# A nanobody against a rhodanese-like domain

## The starting interface

The starting design was a nanobody modelled against a rhodanese-like domain-containing protein from a Chitinophagales bacterium. All structures and outcomes here were computed, and none was tested in the laboratory. Numbering is sequential along each chain, rather than following an antibody scheme.

Target: MNTMIPSITLHELKNLLEKDHEKVLLIDVRSKEEFETQHIPGAVNIPASELKELEQNSTERKTIVTICNHGGNRSQNAAQAFRDSGAKNSHYLEGGTAGWFDQETKVSSIH

Starting nanobody: QVQLQESGGGLVQPGGSLRLSCAASGTSRKILEMGWYRQAPGKERELVASILLNGNTNYAESVEGRFTISRDNVKNTLYLQMNSLKPEDTAMYYCRDDISGSWGQGTQVTVSS

Co-folded model of the target and the binder:
């Protein structure tokens, strides 16, 4: 992998939320329609096209986890955008929304 | 750089109400998460309530049902409506941009008969 964008796995995210949920910020960068259909509990929907509207602050105080359907380009690009603005503790979620809900069924896909 | 200024503190009797405001300046952009914190004499600063840009809120158990956090995203202003105030709510109240970690200067709330 030659991408320099850090990721977090589904298991790592669940552990982090159990331990320290107030320091984790879940940003779902999918469309409003995708979010309303199904989303990870506690996620905030900010479609990728709207990320420019956010204040660009350093945010080492929060772990930002960007989420799309499968951990693809939208979430990776969003995590990089947060990191470029100073949020060095920003990660994309491997497996995305689909992975989160599929793990309860023991889907054998491995990313 | 975002700057935060609280107002609305004061002296009130038990059972009374106060409304705190926090004006964020130095930006026209949206702040993703903001919160109210308080520090009573001799105690550590603690979270009172936080609110995300989409309106989702989180409250400390000690204030749930009595306090209401809200925000005006056009003005970048944060509010805390405090009802049914008790002496144990006496503290310096601070506004915070929870993303950047910036703090306001604080506003004193004193609940005393």
């Amino acid at each position: 992998m030659n991408t320099m964008i850090p990721s977090i796995t589904l298991h790592e995210l669940k552990n982090l939320l159990e331990k320290d949920h107030e320091k984790v910020l879940l940003i779902d960068v999918r469309s409003k329609e995708e979010f309303e259909t199904q989303h990870i509990p506690g996620a905030v929907n900010i479609p990728a096209s709207e990320l420019k509207e956010l204040e660009q602050n350093s945010t080492e105080r929060k772990t930002i986890v960007t989420i799309c359907n499968h951990g693809g380009n939208r979430s990776q690009n969003a995590a990089q955008a947060f990191r470029d603005s100073g949020a060095k503790n920003s990660h994309y979620l491997e497996g995305g929304t689909a992975g989160w809900f599929d793990q309860e069924t023991k889907v054998s896909s491995i990313h | 750089q975002v700057q935060l200024q609280e107002s609305g503190g004061g002296l009130v009797q038990p059972g009374g109400s106060l409304r705190l405001s926090c004006a964020a300046s130095g930006t026209s952009r949206k702040i993703l998460e903001m919160g109210w914190y308080r520090q009573a004499p001799g105690k550590e600063r603690e979270l009172v309530a936080s609110i995300l840009l989409n309106g989702n809120t989180n409250y400390a158990e000690s204030v749930e049902g009595r306090f209401t956090i809200s925000r005006d995203n056009v003005k970048n202003t944060l509010y805390l409506q405090m009802n049914s105030l008790k002496p144990e709510d006496t503290a310096m109240y601070y506004c915070r941009d929870d993303i950047s970690g910036s703090w306001g200067q604080g506003t004193q709330v004193t609940v005393s008969s």

The binder's CDR1 lay along target residues 52–55, where Lys30 paired backbones with target Glu53 and Glu55. Binder Leu32 rested on target Leu25 and Ile27, and binder Glu33 formed a salt bridge with target Lys62. CDR2 covered target Leu25 and Val44, while CDR3 reached target Asn57 and Thr59, placing binder Arg96 near the like charge of target Arg61.

Each step altered the binder and was compared with the best version so far, the working design.

## CDR3 and the target's Leu25

Arg29→Lys + Ile99→Met improved predicted binding. In CDR1, Lys29 gave up arginine's hydrogen bond to the target Lys52 backbone but added packing on target Glu53. In CDR3, Met99 exchanged a hydrogen bond to target Thr59 for packing on target Leu25, which a long, flexible side chain may reach more easily. Neither substitution could be credited alone, and both entered the working design.

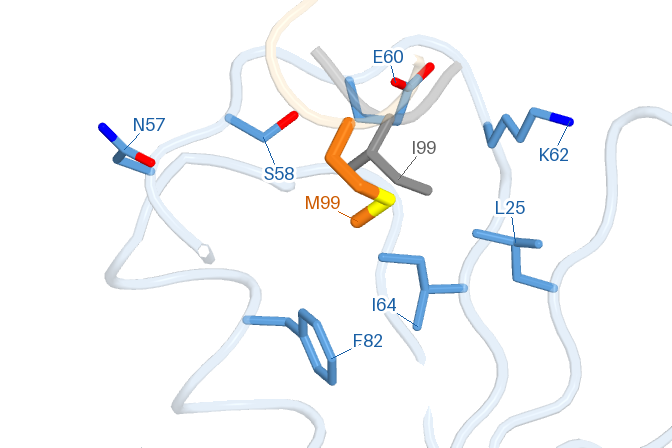
Ile99→Met near target Leu25, Ile64 and Phe82, with the old side chain gray, the new one orange and target residues blue. Only one of the repeated predictions is pictured each time, with dashes for its possible hydrogen bonds; some don't hold up in repeat predictions, and the text doesn't count them.

With Asp98→Gln + Met99→Asp, the modelled interaction got weaker. Gln98, like the aspartate before it, hardly met the target. Asp99 left target Leu25 and only skimmed target residues 55–58, suggesting that a short, charged group was a poor substitute for methionine.

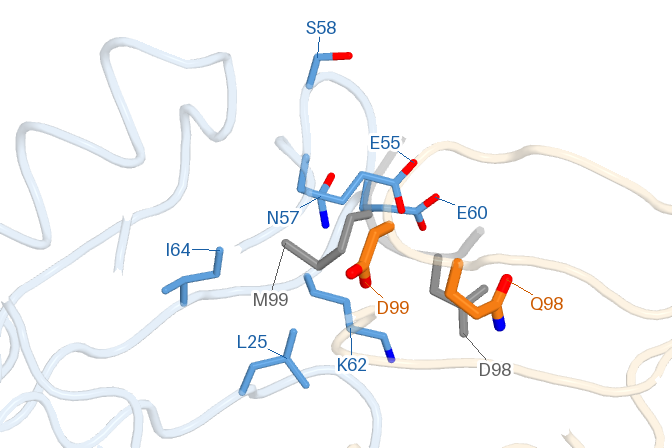
Met99→Asp and Asp98→Gln with target Leu25, Asn57, Glu60 and Lys62.

## The CDR1 and CDR2 surface

Glu33→Lys + Leu52→Ala was predicted to be severely damaging, and the binder could not be placed reliably. Glu33 had paired with target Lys62, and Leu52 had covered target Val44. Charge repulsion, lost nonpolar surface or both may have been responsible.

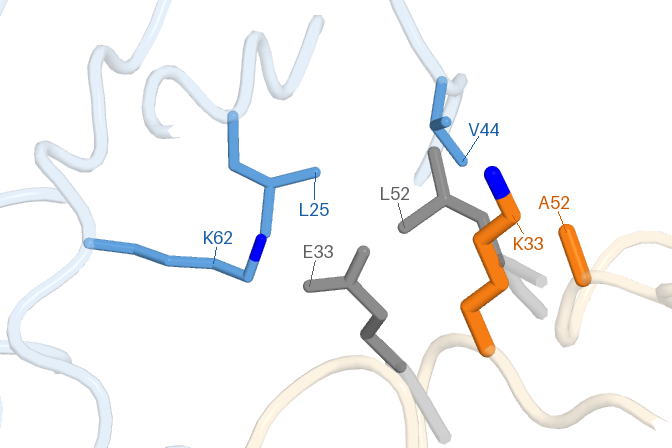
Leu52→Ala and Glu33→Lys with target Leu25, Val44 and Lys62.

Leu53→Phe + Met99→Val ranked far lower, again without a trustworthy pose. Leu53, in CDR2, had only grazed target Leu54, while Met99 had packed on target Leu25. Valine may have been too short, or the new ring awkward to accommodate.

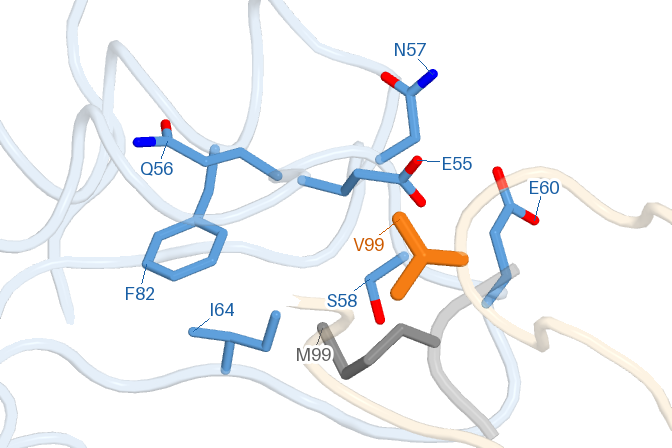
Met99→Val amid target Asn57, Ser58, Ile64 and Phe82.

Lys30→His + Asn54→Asp sharply reduced predicted binding and left the binding mode uncertain. Lys30 had paired with the target backbone in an acidic stretch, and Asn54 had rested on target Val44. Losing a positive charge near glutamates and adding a negative one beside valine could each have been costly.

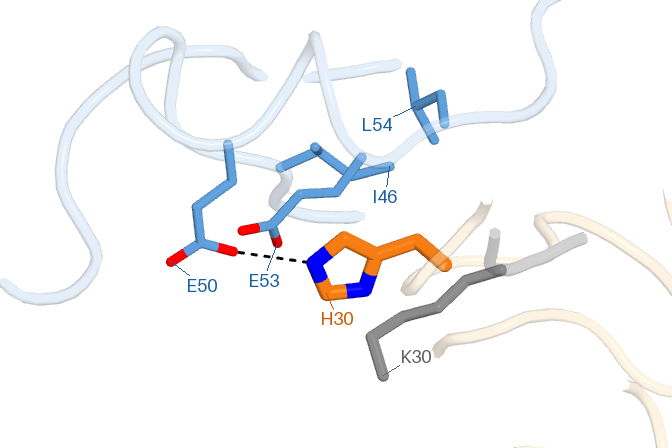
Lys30→His beside target Glu50, Glu53 and Leu54.

The Lys29→Ser + Leu53→Trp variant was predicted to bind more weakly. Lysine had stretched across target Glu53, Leu54 and Glu55, whereas serine reached only Glu55. Trp53 gained packing on target Ile46 and Leu54, but binder Leu32 left target Ile27 and binder Asn54 left target Val44. The losses apparently outweighed the gain.

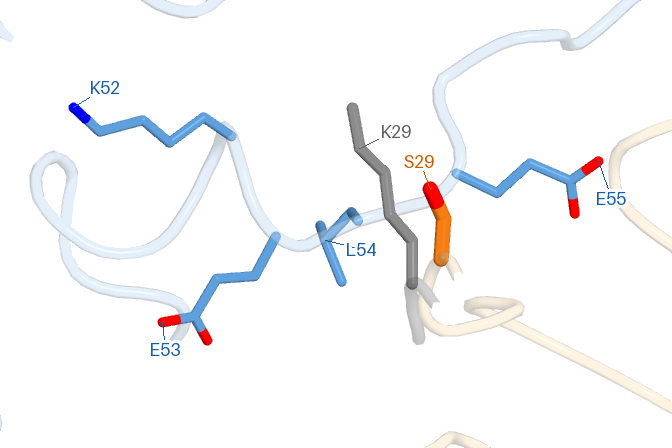
Lys29→Ser along target Lys52, Glu53, Leu54 and Glu55.

## The target's Arg61 and Val44

Asp98→Glu strengthened the modelled interaction. Aspartate had merely brushed target Lys62, but glutamate formed a salt bridge and a backbone hydrogen bond with target Arg61. Its extra methylene probably brought the carboxylate within reach. Binder Met99 also gained a backbone hydrogen bond to target Thr59, although binder Leu52 slipped off target Val44. Glu98 was carried forward.

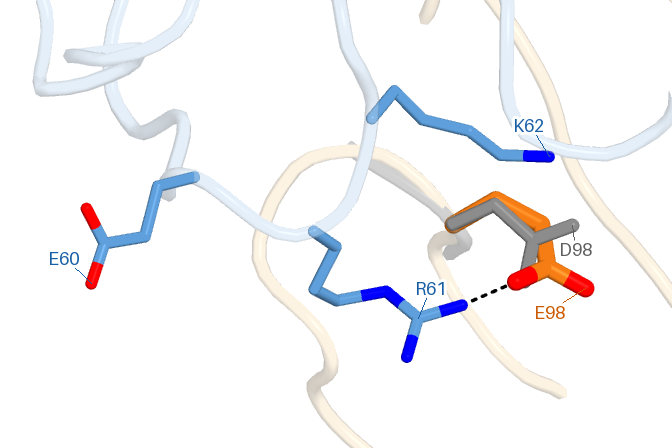
Asp98→Glu beside target Glu60, Arg61 and Lys62.

Leu52→Phe + Asn56→Thr was predicted to be advantageous. Phe52 packed on target Leu25 and Val44, which leucine had by then only skimmed, and Thr56 met Val44 where asparagine had made no lasting contact. An aromatic ring and a methyl group both plausibly suited this nonpolar patch.

Meanwhile, binder Leu32 settled on target Ile46 and Phe82, binder Asn54 moved from target Val44 to hydrogen-bond with the target Asn45 backbone, and binder Lys30 lost a salt bridge to target Glu53. Both substitutions joined the working design.

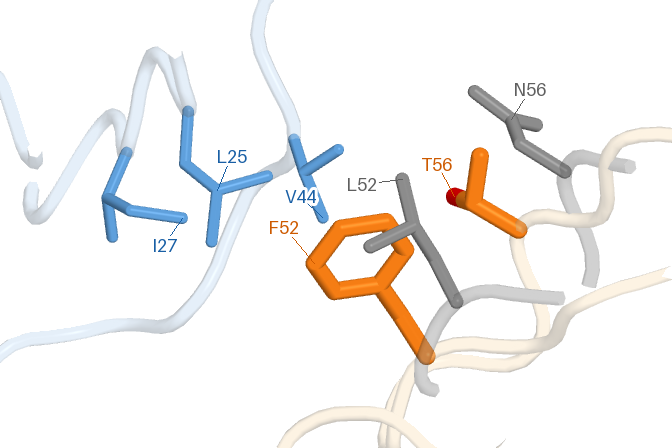
Leu52→Phe and Asn56→Thr with target Leu25, Ile27 and Val44.

## Around the target's Glu55 and Phe82

Lys30→Asn ranked far lower. The backbone pairing with target Glu53 and Glu55 survived, but neighbouring CDR1 contacts loosened: Thr27 lost packing on target Glu55, Lys29 lost a hydrogen bond it had acquired to the target Lys52 backbone, and Leu32 left target Phe82. Lysine's length or charge may therefore have helped position the loop, even without a salt bridge.

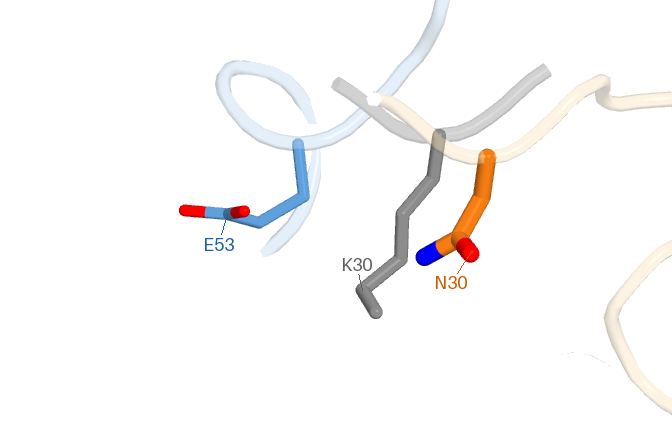
Lys30→Asn next to target Glu53.

Predicted binding fell steeply with Phe52→Tyr + Ser100→His. Tyr52 still covered target Leu25 and Val44. His100 kept serine's packing on target Asn57, adding a hydrogen bond to that residue's backbone and contact with target Glu55. However, binder Val2, Lys29 and Leu32 all lost contacts, so the added bulk may have displaced the binder.

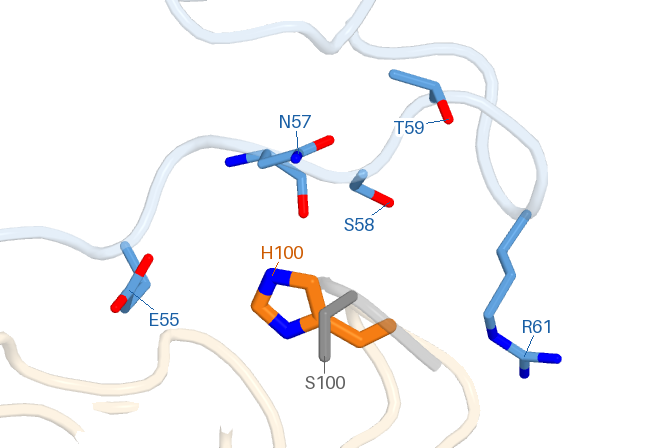
Ser100→His among target Glu55, Asn57 and Thr59.

Thr27→Ile + Gly101→Ser weakened the modelled interaction. Isoleucine still packed on target Glu55 but lacked the hydroxyl for threonine's hydrogen bond. Ser101, in CDR3, stayed marginal to the interface, as glycine had been, while binder Met99 lost a hydrogen bond to target Thr59. Either substitution could have contributed.

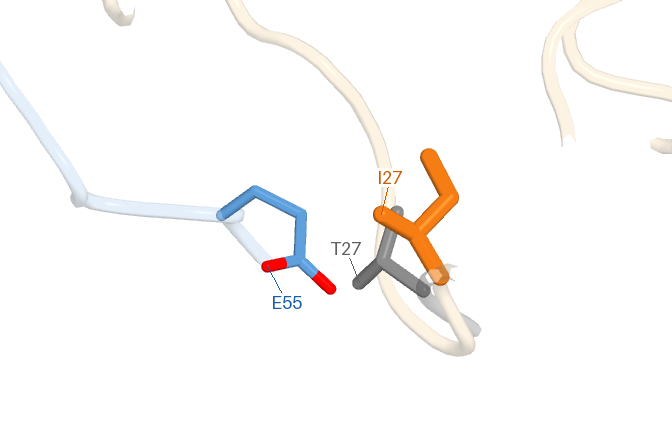
Thr27→Ile beside target Glu55.

Phe52→Leu + Glu98→Leu was predicted to bind much more weakly. Leu52 held target Val44 but not Leu25, and uncharged Leu98 lost the salt bridge and hydrogen bond to target Arg61. Binder Leu32 also shifted from target Ile46 and Phe82 to Ile27. The loss probably reflected weaker anchoring at both sites.

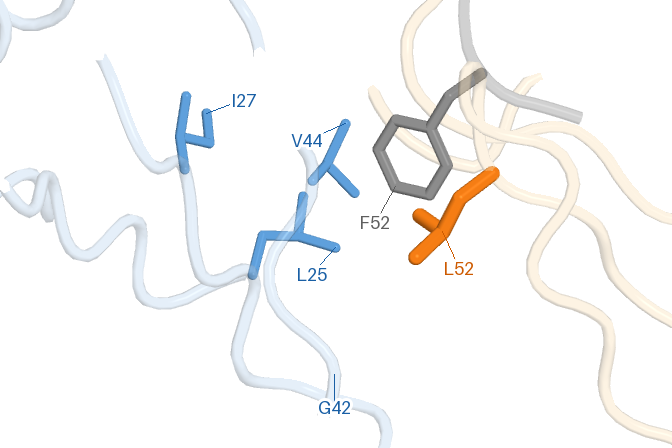
Phe52→Leu with target Leu25, Ile27 and Val44.

## The target's Arg61–Lys62 loop

Glu33→Met + Ser100→Thr greatly reduced predicted binding. Methionine could not keep the salt bridge to target Lys62 and scarcely reached target Leu25. Thr100 only grazed target Asn57, where serine had packed, and binder Leu32 left target Phe82. The missing charge pair was a plausible cause, though it was not isolated.

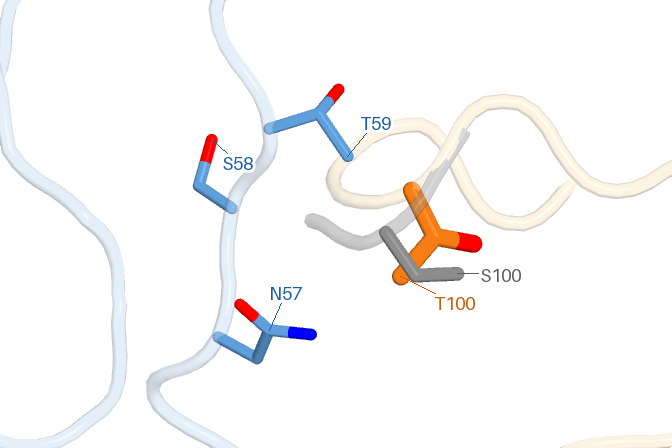
Ser100→Thr near target Asn57, Ser58 and Thr59.

Leu53→Tyr + Arg96→Tyr ranked lower. Tyr53 turned a glancing contact with target Leu54 into packing, and Tyr96 replaced the like-charge pairing at target Arg61 with packing and a hydrogen bond. Binder Ser100 lost its packing on target Asn57, but otherwise the contacts did not explain the result.

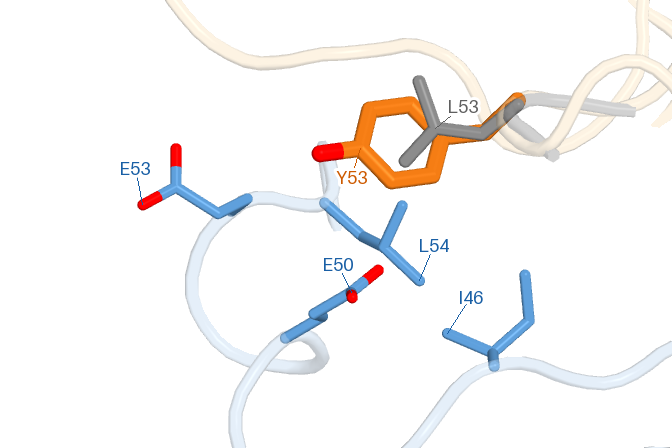
Leu53→Tyr with target Ile46, Glu53 and Leu54.

Gly101→Ser alone was predicted to be damaging. Glycine had lightly touched target Arg61, and serine lightly touched both Arg61 and Thr59. The contacts offered no explanation, although glycine's backbone freedom may have helped shape CDR3.

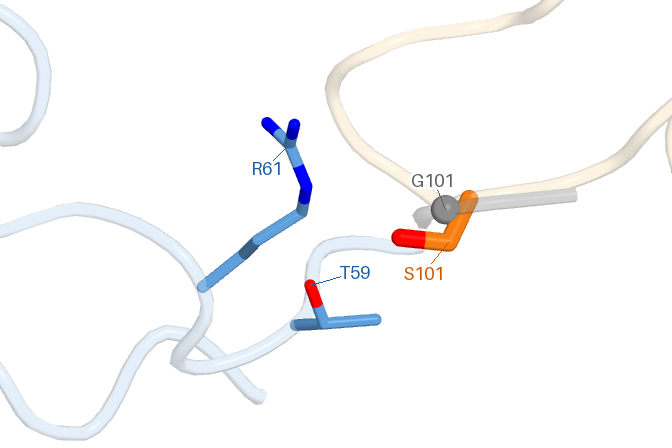
Gly101→Ser near target Thr59 and Arg61.

## CDR1 and its neighbours

Leu32→Asp + Thr56→Ser ranked far lower and yielded no dependable pose. Leu32 had packed on target Ile46 and Phe82, and Thr56 on target Val44. Burying a carboxylate among nonpolar side chains was probably costly, and serine also lacked threonine's methyl group.

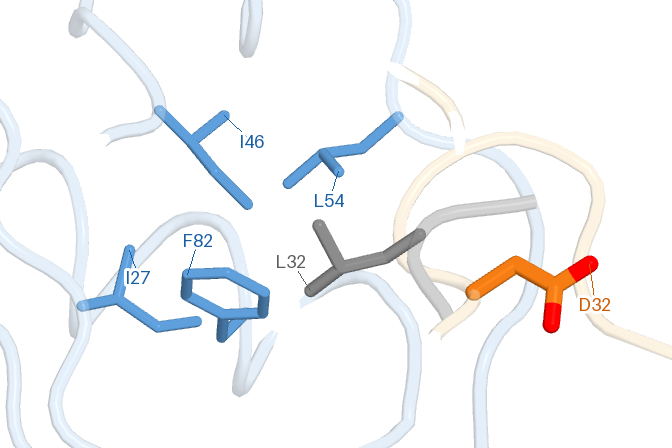
Leu32→Asp amid target Ile27, Ile46, Leu54 and Phe82.

With Lys29→Tyr + Ile31→Lys, the modelled interaction became much weaker. Of lysine's contacts along target residues 52–55, Tyr29 kept only Glu55. Lys31 brushed target Asn57, whereas isoleucine had brushed target Glu55. Binder Val2 and Thr27 left target Glu55 while binder Leu32 and Met99 met target Asn57, suggesting a shifted pose.

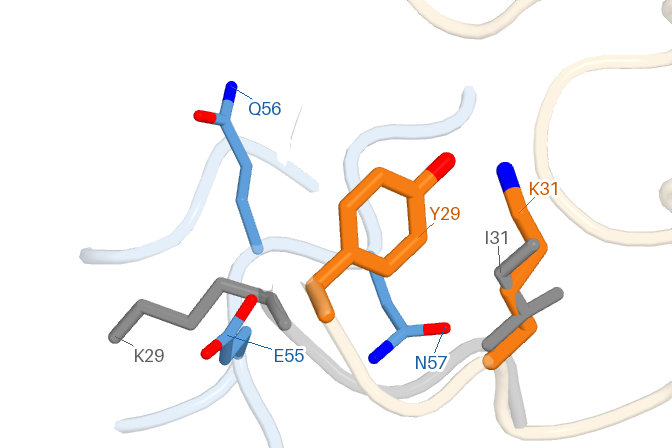
Lys29→Tyr and Ile31→Lys near target Glu55, Gln56 and Asn57, with the old binder laid onto the new pose.

## The resulting interface

The best design carried Arg29→Lys + Leu52→Phe + Asn56→Thr + Asp98→Glu + Ile99→Met. It ranked far higher than the start, although its predicted interface was only moderately confident.

Final nanobody: QVQLQESGGGLVQPGGSLRLSCAASGTSKKILEMGWYRQAPGKERELVASIFLNGTTNYAESVEGRFTISRDNVKNTLYLQMNSLKPEDTAMYYCRDEMSGSWGQGTQVTVSS

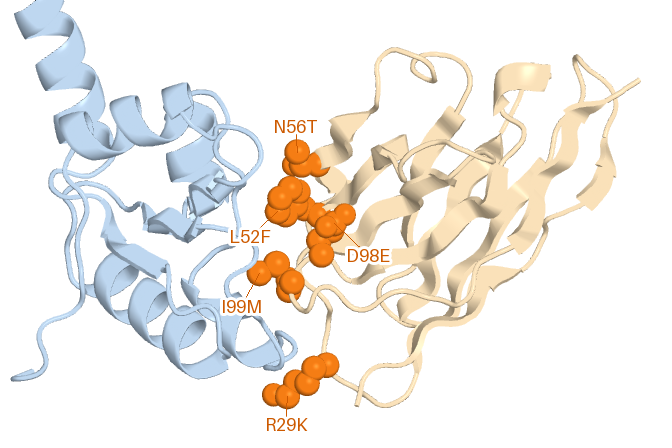
The final complex, with the target pale blue, the binder pale orange and side chains that differ from the start as orange spheres.

The predictions favored nonpolar cover for the target's hydrophobic surface: binder Leu32 on Ile46 and Phe82, Phe52 on Leu25 and Val44, and Thr56 on Val44. Along target residues 52–55, they favored long, positive side chains at binder positions 29 and 30, with the Thr27 hydroxyl meeting target Glu55. Opposite target Lys62 and Arg61, they favored binder glutamates at 33 and 98. The rest of the CDR3 contact surface did best with flexible Met99, which ended against target Ser58 and Thr59, followed by small Ser100 and Gly101.

The predictions disfavored variants that put charge on the hydrophobic surface, removed either glutamate, introduced aromatics at binder position 53 or enlarged positions 100 and 101. Most of these preferences came from paired substitutions, and only Glu98, Lys30 and Gly101 were supported by single changes. New local contacts often failed to improve predicted binding when existing ones were lost elsewhere.